Antibody variants against a DUF3349 domain-containing protein

The starting design is an antibody Fv that the modelling cannot place reliably on its target, a DUF3349 domain-containing protein from Nostocales (possibly just one domain of it). None of these antibodies has been made or assayed; their structures and binding effects are all predicted.

Target sequence: MTTEGTPVNIPQTALAALVDVFVQKGHPPQYAEAMATSIIFQTDLDLRNAQIANLLGWLKQEHNDIYPSALDVVGKTSEEFERRVQEG

Starting design: VH: EVQLVESGAEVKKPGSSVKVSCKASGDMFSAFTTSWVRQAPGQGLEWMGGITPGIGLINYAQKFQGRVTITADESTSTAYMELSSLRSEDTAVYYCARDWFPPDPFFSYAHGMDVWGQGTTVTVSS VL: QSALTQPASVSGSLGQSVTISCTGSSSDDLIYLGFSWYQQHPGKAPNLMIYDTNRASGVSNRFSGSKSGNTASLTISGLQAEDEADYYCSSKLLDNSSVFGGGTKLTVL

Folding the sequences together gives this model.
Amino acid sequence: MTTEGTPVNIPQTALAALVDVFVQKGHPPQYAEAMATSIIFQTDLDLRNAQIANLLGWLKQEHNDIYPSALDVVGKTSEEFERRVQEG
Amino acid sequence: EVQLVESGAEVKKPGSSVKVSCKASGDMFSAFTTSWVRQAPGQGLEWMGGITPGIGLINYAQKFQGRVTITADESTSTAYMELSSLRSEDTAVYYCARDWFPPDPFFSYAHGMDVWGQGTTVTVSS
Amino acid sequence: QSALTQPASVSGSLGQSVTISCTGSSSDDLIYLGFSWYQQHPGKAPNLMIYDTNRASGVSNRFSGSKSGNTASLTISGLQAEDEADYYCSSKLLDNSSVFGGGTKLTVL
Repeated sequence: MTTEGTPVNIPQTALAALVDVFVQKGHPPQYAEAMATSIIFQTDLDLRNAQIANLLGWLKQEHNDIYPSALDVVGKTSEEFERRVQEG
Repeated sequence: EVQLVESGAEVKKPGSSVKVSCKASGDMFSAFTTSWVRQAPGQGLEWMGGITPGIGLINYAQKFQGRVTITADESTSTAYMELSSLRSEDTAVYYCARDWFPPDPFFSYAHGMDVWGQGTTVTVSS
Repeated sequence: QSALTQPASVSGSLGQSVTISCTGSSSDDLIYLGFSWYQQHPGKAPNLMIYDTNRASGVSNRFSGSKSGNTASLTISGLQAEDEADYYCSSKLLDNSSVFGGGTKLTVL
């Protein structure tokens, strides 16, 4: 990961390619950027959620004494994120 | 804008395998999850698994773990679902579906299966 | 066995409202990230109606979705004959997998 923002231009290269796809499909450039950004953001979130789920699975198996609390924190954090976006 | 076209109907014997394809028309195949959902006659929808090719994320429902294999070919925008050791209760319509979010910066984390294939009927009979 | 519980059937008269519930168990170690609703007429593929609390494109404003905790609700107002169908809820889980409820048959009287 980078020390100051986007990693070594991999996300920027993917963003540029997706913007080009949407522009070639006839979308205005500003809208194409928003669409491409949403895709990258949501796909990255899917991966991070899956990684958190793997950690929870490990906690259940190896540290069952704290697993219920960790599960509760993750569940409440997910609900709070959805509430904030919905209210925005 | 996106359509999902599945491979044709299959008739299989118990113990064999079936592989259903799902070709996505349009772009963004690597970014969305292609899910596989089956429905036995008179029964409900049952999620089997899904793949998000761009991040290498593959998940299987526990019921099918060990019997189902889901793959994708990004160069042809095609997902595949293979179910092995077929039994008569695997007789069903097999759908592929795009599980995706609206591409808009103000959405919640809200996925929906907004595009469905036409369904592939698989019949397992002895 | 299903992680999401729906009533097997509901009914309502023309012009009235019905609500279909979908509840995930709090004791099943699953984290539900959002709910969606599908309508299915016989012989057809499912059709997305609601994702989270939003209507899918082209869906009548007679359909609305809400949620509280691990329970989502689909409300259909002004019932019409064509609303008679099977309705499924689904949820995306933390690990990017999904589950479906058992389905609810809506009968319009």

HC and LC mark residues of the antibody's heavy and light chains, numbered sequentially along each chain. Each mutant is built on and compared with the baseline, the best design so far.

Mutant 1. HC L57F/D104I with LC D29N is predicted to reduce binding relative to the starting baseline. The mutations enlarge a CDR-H2 side chain and remove negative charges from CDR-H3 and CDR-L1. Neither design has a reliable placement, so contacts cannot explain the decline.

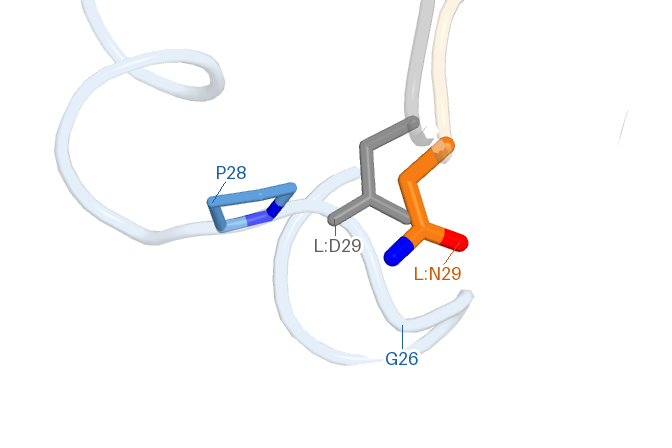
LC D29N near target Gly26 and Pro28, with designs superposed; close-ups show old side chains in gray, new ones in orange and target residues in blue. In every panel, a dashed line is a polar contact in that particular model; some don't hold up in repeat predictions, and the text doesn't count them.

Mutant 2. HC A31V/F107S seems, in the model, to bind less strongly than the baseline. CDR-H1 gains a little bulk while CDR-H3 trades an aromatic ring for a small polar group, and the binding mode stays unresolved.

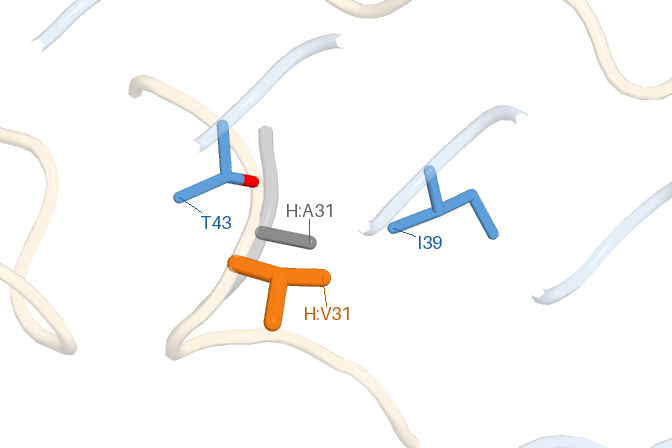
HC A31V beside target Ile39 and Thr43.

Mutant 3. Our model suggests that HC F101Y/F106S/F107S hinders recognition of the target. All three mutations make CDR-H3 more polar. Lost hydrophobic surface may matter, but without a dependable structure this is conjecture.

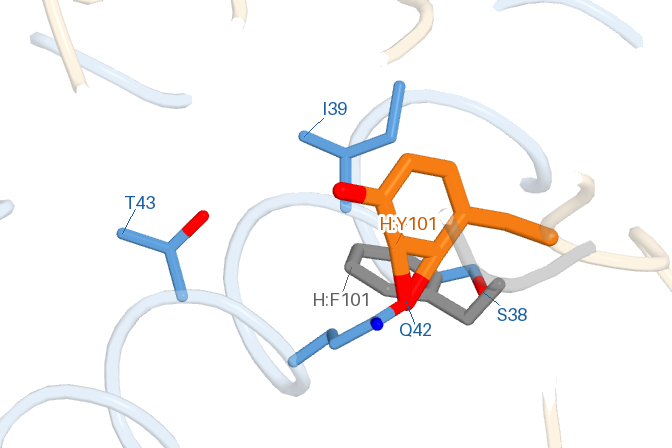
HC F101Y with target Ser38, Ile39, Gln42 and Thr43.

Mutant 4. What HC L57I/F101I/S108P does to predicted binding is reduce it. Branched isoleucines enter CDR-H2 and CDR-H3, and proline restricts the CDR-H3 backbone. The placement is still uncertain, and the three effects cannot be separated.

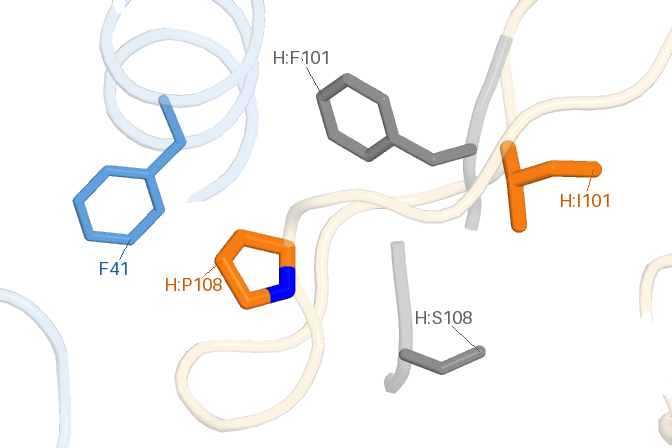
HC F101I/S108P near target Phe41, with designs superposed.

Mutant 5. HC G54L/F106S appears in the model to bind more strongly, and becomes the baseline. The antibody now takes a definite position, yet HC Leu54 in CDR-H2 only grazes target Thr43, and HC Ser106 in CDR-H3 has no consistent partner. The benefit may be indirect, perhaps through loop shape, and could come from either mutation.

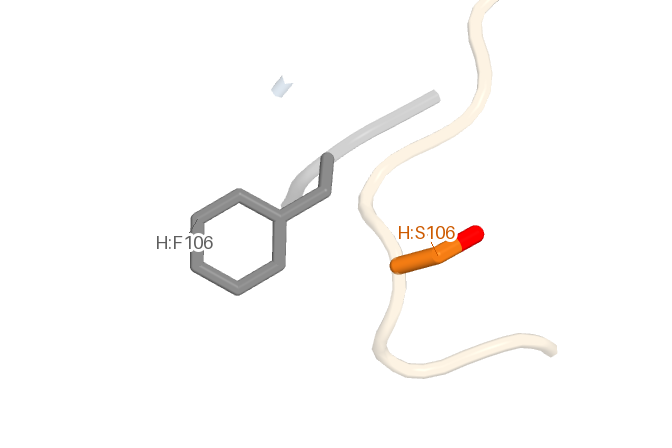
HC F106S, with no target residue near enough to draw.

Mutant 6. The model suggests that HC W100L/F107G hinders recognition. In the baseline, HC Trp100 rests against target Ile39, and HC Phe107 covers target Thr37, Ser38 and Phe41. With both CDR-H3 rings gone, the antibody has no clear placement, so at least one may help seat it on this helix.

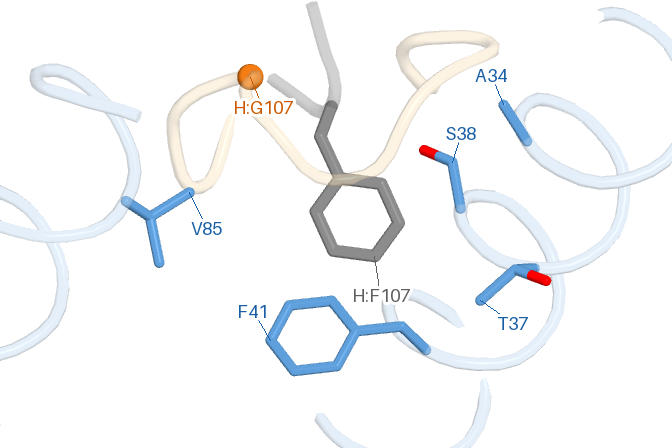
HC F107G superposed on the baseline, near target Thr37, Ser38 and Phe41.

Mutant 7. The predicted effect of HC F107W with LC N96F is a large reduction in binding. The old side chains meet target Thr37, Ser38 and Phe41 (HC Phe107) and target Asp46 (LC Asn96, in CDR-L3), whereas the mutant cannot be positioned reliably. Tryptophan may be too bulky, or phenylalanine a poor neighbour for a carboxylate.

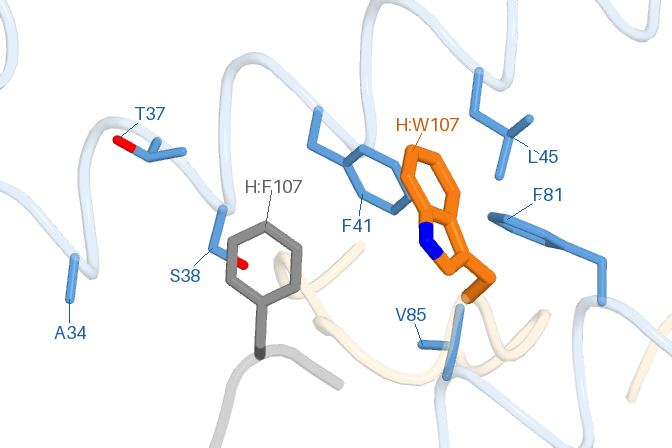
HC F107W superposed on the baseline, near target Thr37, Ser38, Phe41 and Leu45.

Mutant 8. HC F101I seems, by prediction, to bind more strongly and is carried forward. Ring packing against target Ser38, Ile39 and Gln42 gives way to a backbone hydrogen bond with Gln42. HC Trp100 also gains a hydrogen bond to that glutamine, and HC Pro103 meets target Ser38. A smaller, still hydrophobic side chain may let CDR-H3 settle differently. This mutation was also part of mutant 4, showing how little a combined result says about each member.

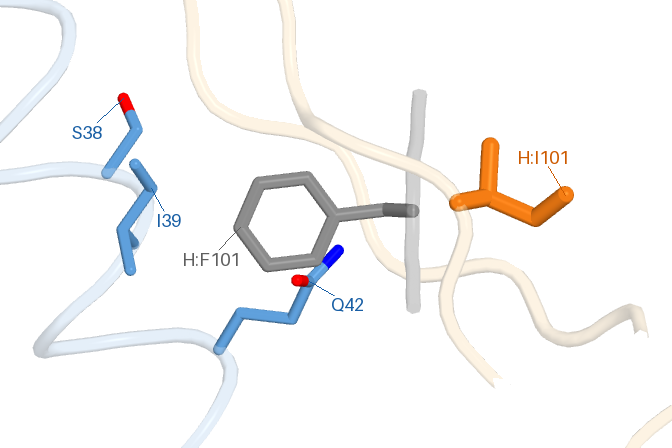
HC F101I beside target Ser38, Ile39 and Gln42.

Mutant 9. Our model suggests that HC A110Q has essentially no effect on recognition, so the baseline stands. Either side chain at this CDR-H3 position merely brushes target Gln42. The backbone hydrogen bond from HC Ile101 to that residue disappears without evident cost.

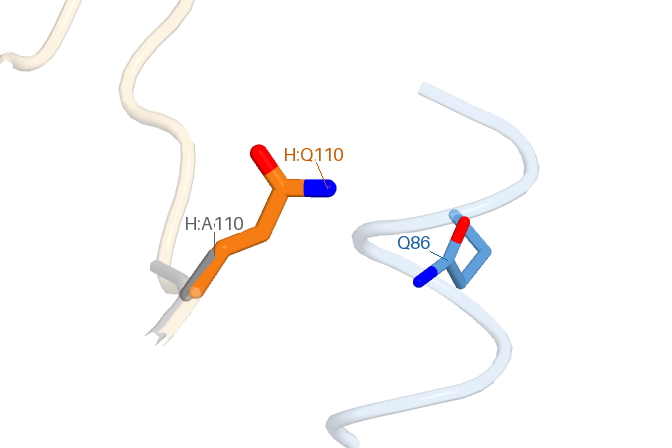
HC A110Q with target Gln86.

Mutant 10. What HC W100F/F107K does to computed binding is weaken it. HC Phe100 touches target Gln42 but lacks tryptophan's hydrogen-bond donor and its contact with target Ile39. HC Lys107 gives up the packing on target Phe41 and Leu45, a nonpolar patch that probably suits a charge poorly. HC Asp27 also rearranges, losing its salt bridge to target Lys25 and gaining a hydrogen bond to target His27.

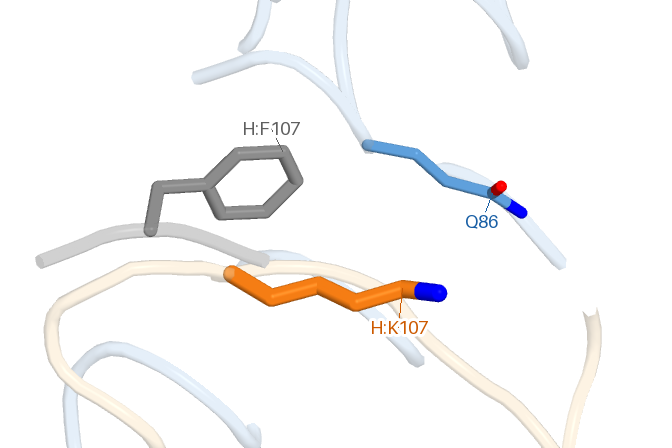
HC F107K near target Gln86, with designs superposed.

Mutant 11. HC M28V/S108V is expected to bind more strongly, and both mutations join the baseline. In CDR-H1, HC Val28 keeps methionine's contacts with target Leu18 and Phe22 but not Val21 and Ile39. HC Val108, like the serine before it, only skims target Gln42. New hydrogen bonds elsewhere may contribute: HC Ala31 backbone to target Thr43, and HC Tyr60 to target Glu4.

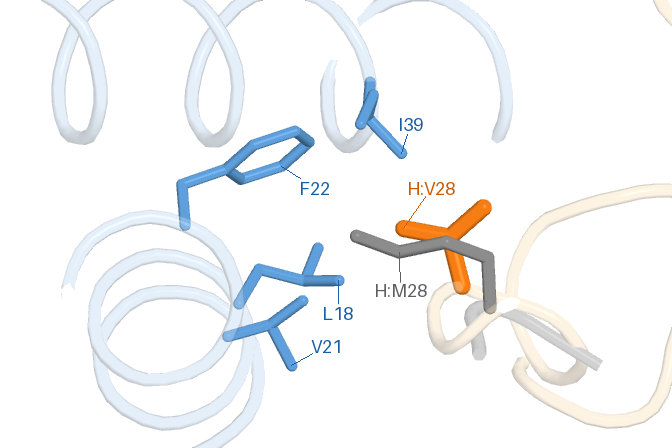
HC M28V among target Leu18, Val21, Phe22 and Ile39.

Mutant 12. The model suggests that HC G56H with LC D29W/I31S severely hinders recognition. HC His56 packs against target Val8, which glycine hardly reached. CDR-L1, however, loses the salt bridge from LC Asp29 to target Lys60, along with its packing on target Leu71 and Val74. The salt bridge between LC Lys67 and target Glu82 goes too. Loss of this light-chain foothold is a likely cause.

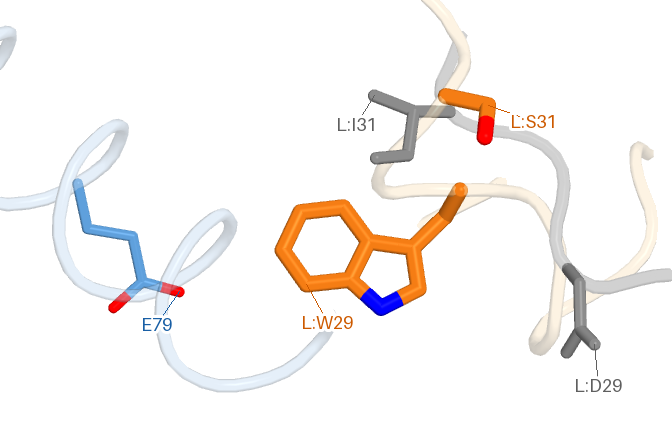
LC D29W/I31S near target Glu79, with designs superposed.

Mutant 13. The predicted effect of HC I101F/F107M with LC L94I is improved binding, making this the baseline. The antibody shifts, and the restored HC Phe101 spans target Met35, Ser38, Ile39 and Gln42. HC Met107 gives up phenylalanine's broad packing, while LC Ile94 keeps target Asn49 and trades Ala50, Ice52 and Ala53 for Val74. CDR-H1 loses contacts with target Leu18, Val21 and Lys25 but gains Met35 and Ile39. Set beside mutant 8, this suggests that the preferred hydrophobic residue at HC 101 depends on its surroundings.

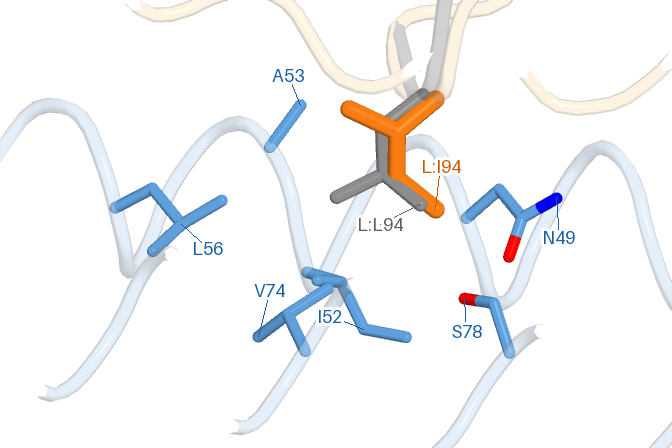
LC L94I with target Asn49, Ile52, Ala53 and Val74.

Mutant 14. HC S106P seems, in the model, to bind far less strongly than the baseline. Serine lies at the fringe of target Val85 and Gln86. Proline reaches target Phe41, but HC Pro105 loses that contact, and the backbone hydrogen bonds from HC Asp104 to target Ser38 and HC Val108 to target Gln42 vanish. The rigid ring probably distorts the loop.

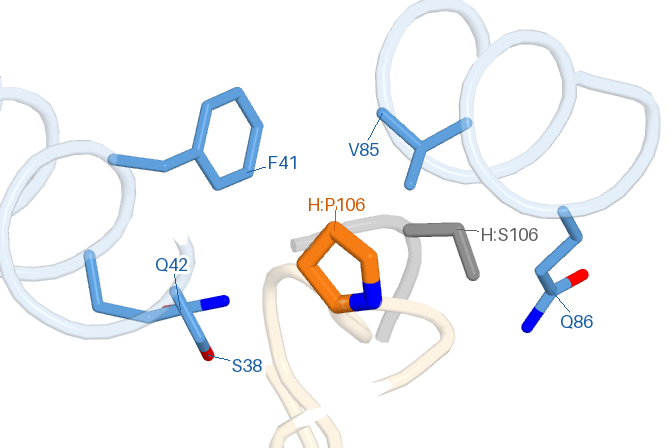
HC S106P with target Ser38, Phe41, Gln42, Val85 and Gln86.

Mutant 15. Our model suggests that HC F101E greatly hinders recognition. Glutamate keeps contact with target Gln42 but loses Met35, Ser38 and Ile39, and the antibody shifts, with CDR-H2 picking up target Val8 and Ile10. Burying a charge against methionine and isoleucine is costly, which plausibly explains this single mutation's effect.

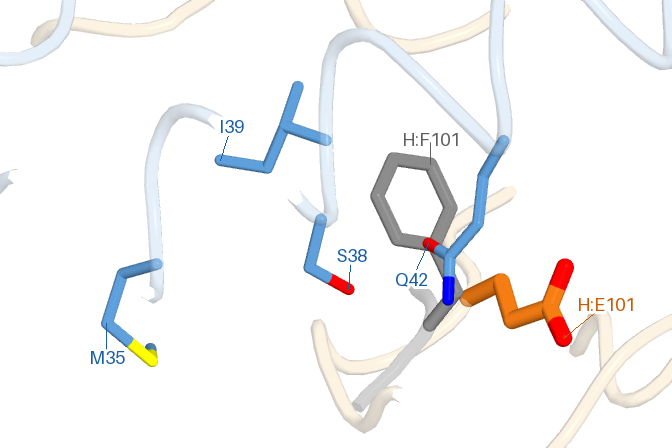
HC F101E beside target Met35, Ser38, Ile39 and Gln42.

Mutant 16. What HC P105T/H111Y does to predicted binding is sharply reduce it. HC Thr105 loses proline's packing on target Thr37 and Phe41, and HC Tyr111 touches target Gln42 without histidine's hydrogen bond. HC Phe101 also loses most of its packing, suggesting a wider disturbance of CDR-H3.

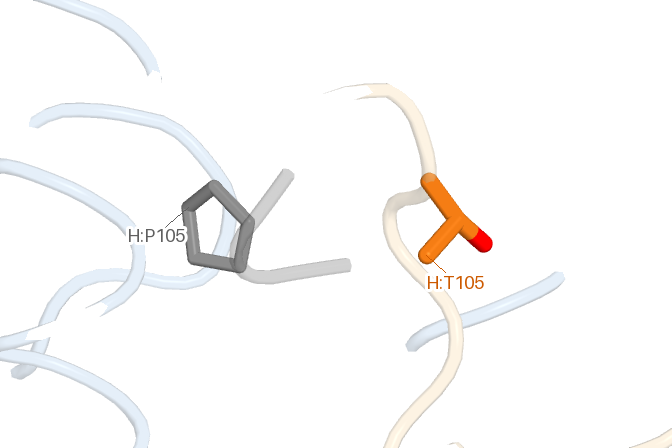
HC P105T, with designs superposed and no target residue near enough to draw.

Mutant 17. HC H111Y with LC D29Y is modelled to bind less strongly than the baseline. Here HC Tyr111 hydrogen-bonds to target Gln42 and Asp46. LC Tyr29 keeps the packing on target Tyr67 and Leu71 but cannot form aspartate's salt bridge to target Lys60. That missing charge may be responsible, although HC Pro105 and Tyr109 also lose contacts.

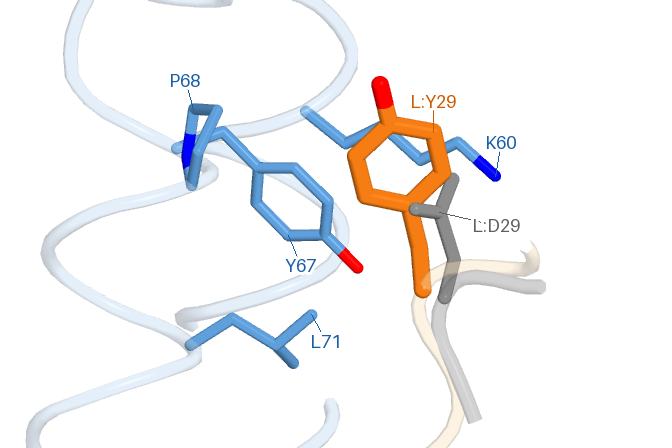
LC D29Y with target Lys60, Tyr67, Pro68 and Leu71.

The best design overall is mutant 13, which differs from the start by HC M28V/G54L/F106S/F107M/S108V and LC L94I. It is predicted to bind far better than the start, with a confidently modelled interface.

Final design: VH: EVQLVESGAEVKKPGSSVKVSCKASGDVFSAFTTSWVRQAPGQGLEWMGGITPLIGLINYAQKFQGRVTITADESTSTAYMELSSLRSEDTAVYYCARDWFPPDPSMVYAHGMDVWGQGTTVTVSS VL: QSALTQPASVSGSLGQSVTISCTGSSSDDLIYLGFSWYQQHPGKAPNLMIYDTNRASGVSNRFSGSKSGNTASLTISGLQAEDEADYYCSSKLIDNSSVFGGGTKLTVL

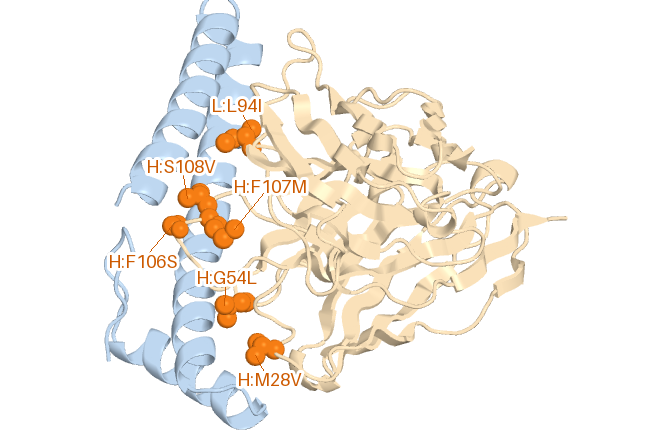
The final complex, with the target pale blue, the antibody pale orange and side chains that differ from the start as orange spheres.

The predictions favor a CDR-H3 that lays hydrophobic side chains along the target helix from Tyr31 to Leu45. HC Trp100 and Phe101 cover target Met35, with Phe101 reaching Ile39, while HC Pro103 and Pro105 meet target Tyr31 and Phe41 respectively. HC Val108 and Tyr109 extend the packing to the target's Ser78 to Val85 stretch. Hydrogen bonds run from the loop backbone to target Ser38 and Gln42, and from HC His111 to Gln42.

Around this core, the favored design has nonpolar contacts from HC Val28, Phe32 and Ile55 and from LC Ile31 and Ile94. Its light chain also supplies complementary charges: LC Asp29 for target Lys60, LC Lys67 for target Glu82, and LC Lys92 for target Asp46.

The clearest things to avoid are glutamate at HC 101 and proline at HC 106, where a hydrophobic residue and serine respectively fare much better. With less certainty, because the mutations came in groups, the predictions disfavor replacing HC Trp100, Pro105 or His111 or LC Asp29, and putting a tiny, charged or very bulky residue at HC 107.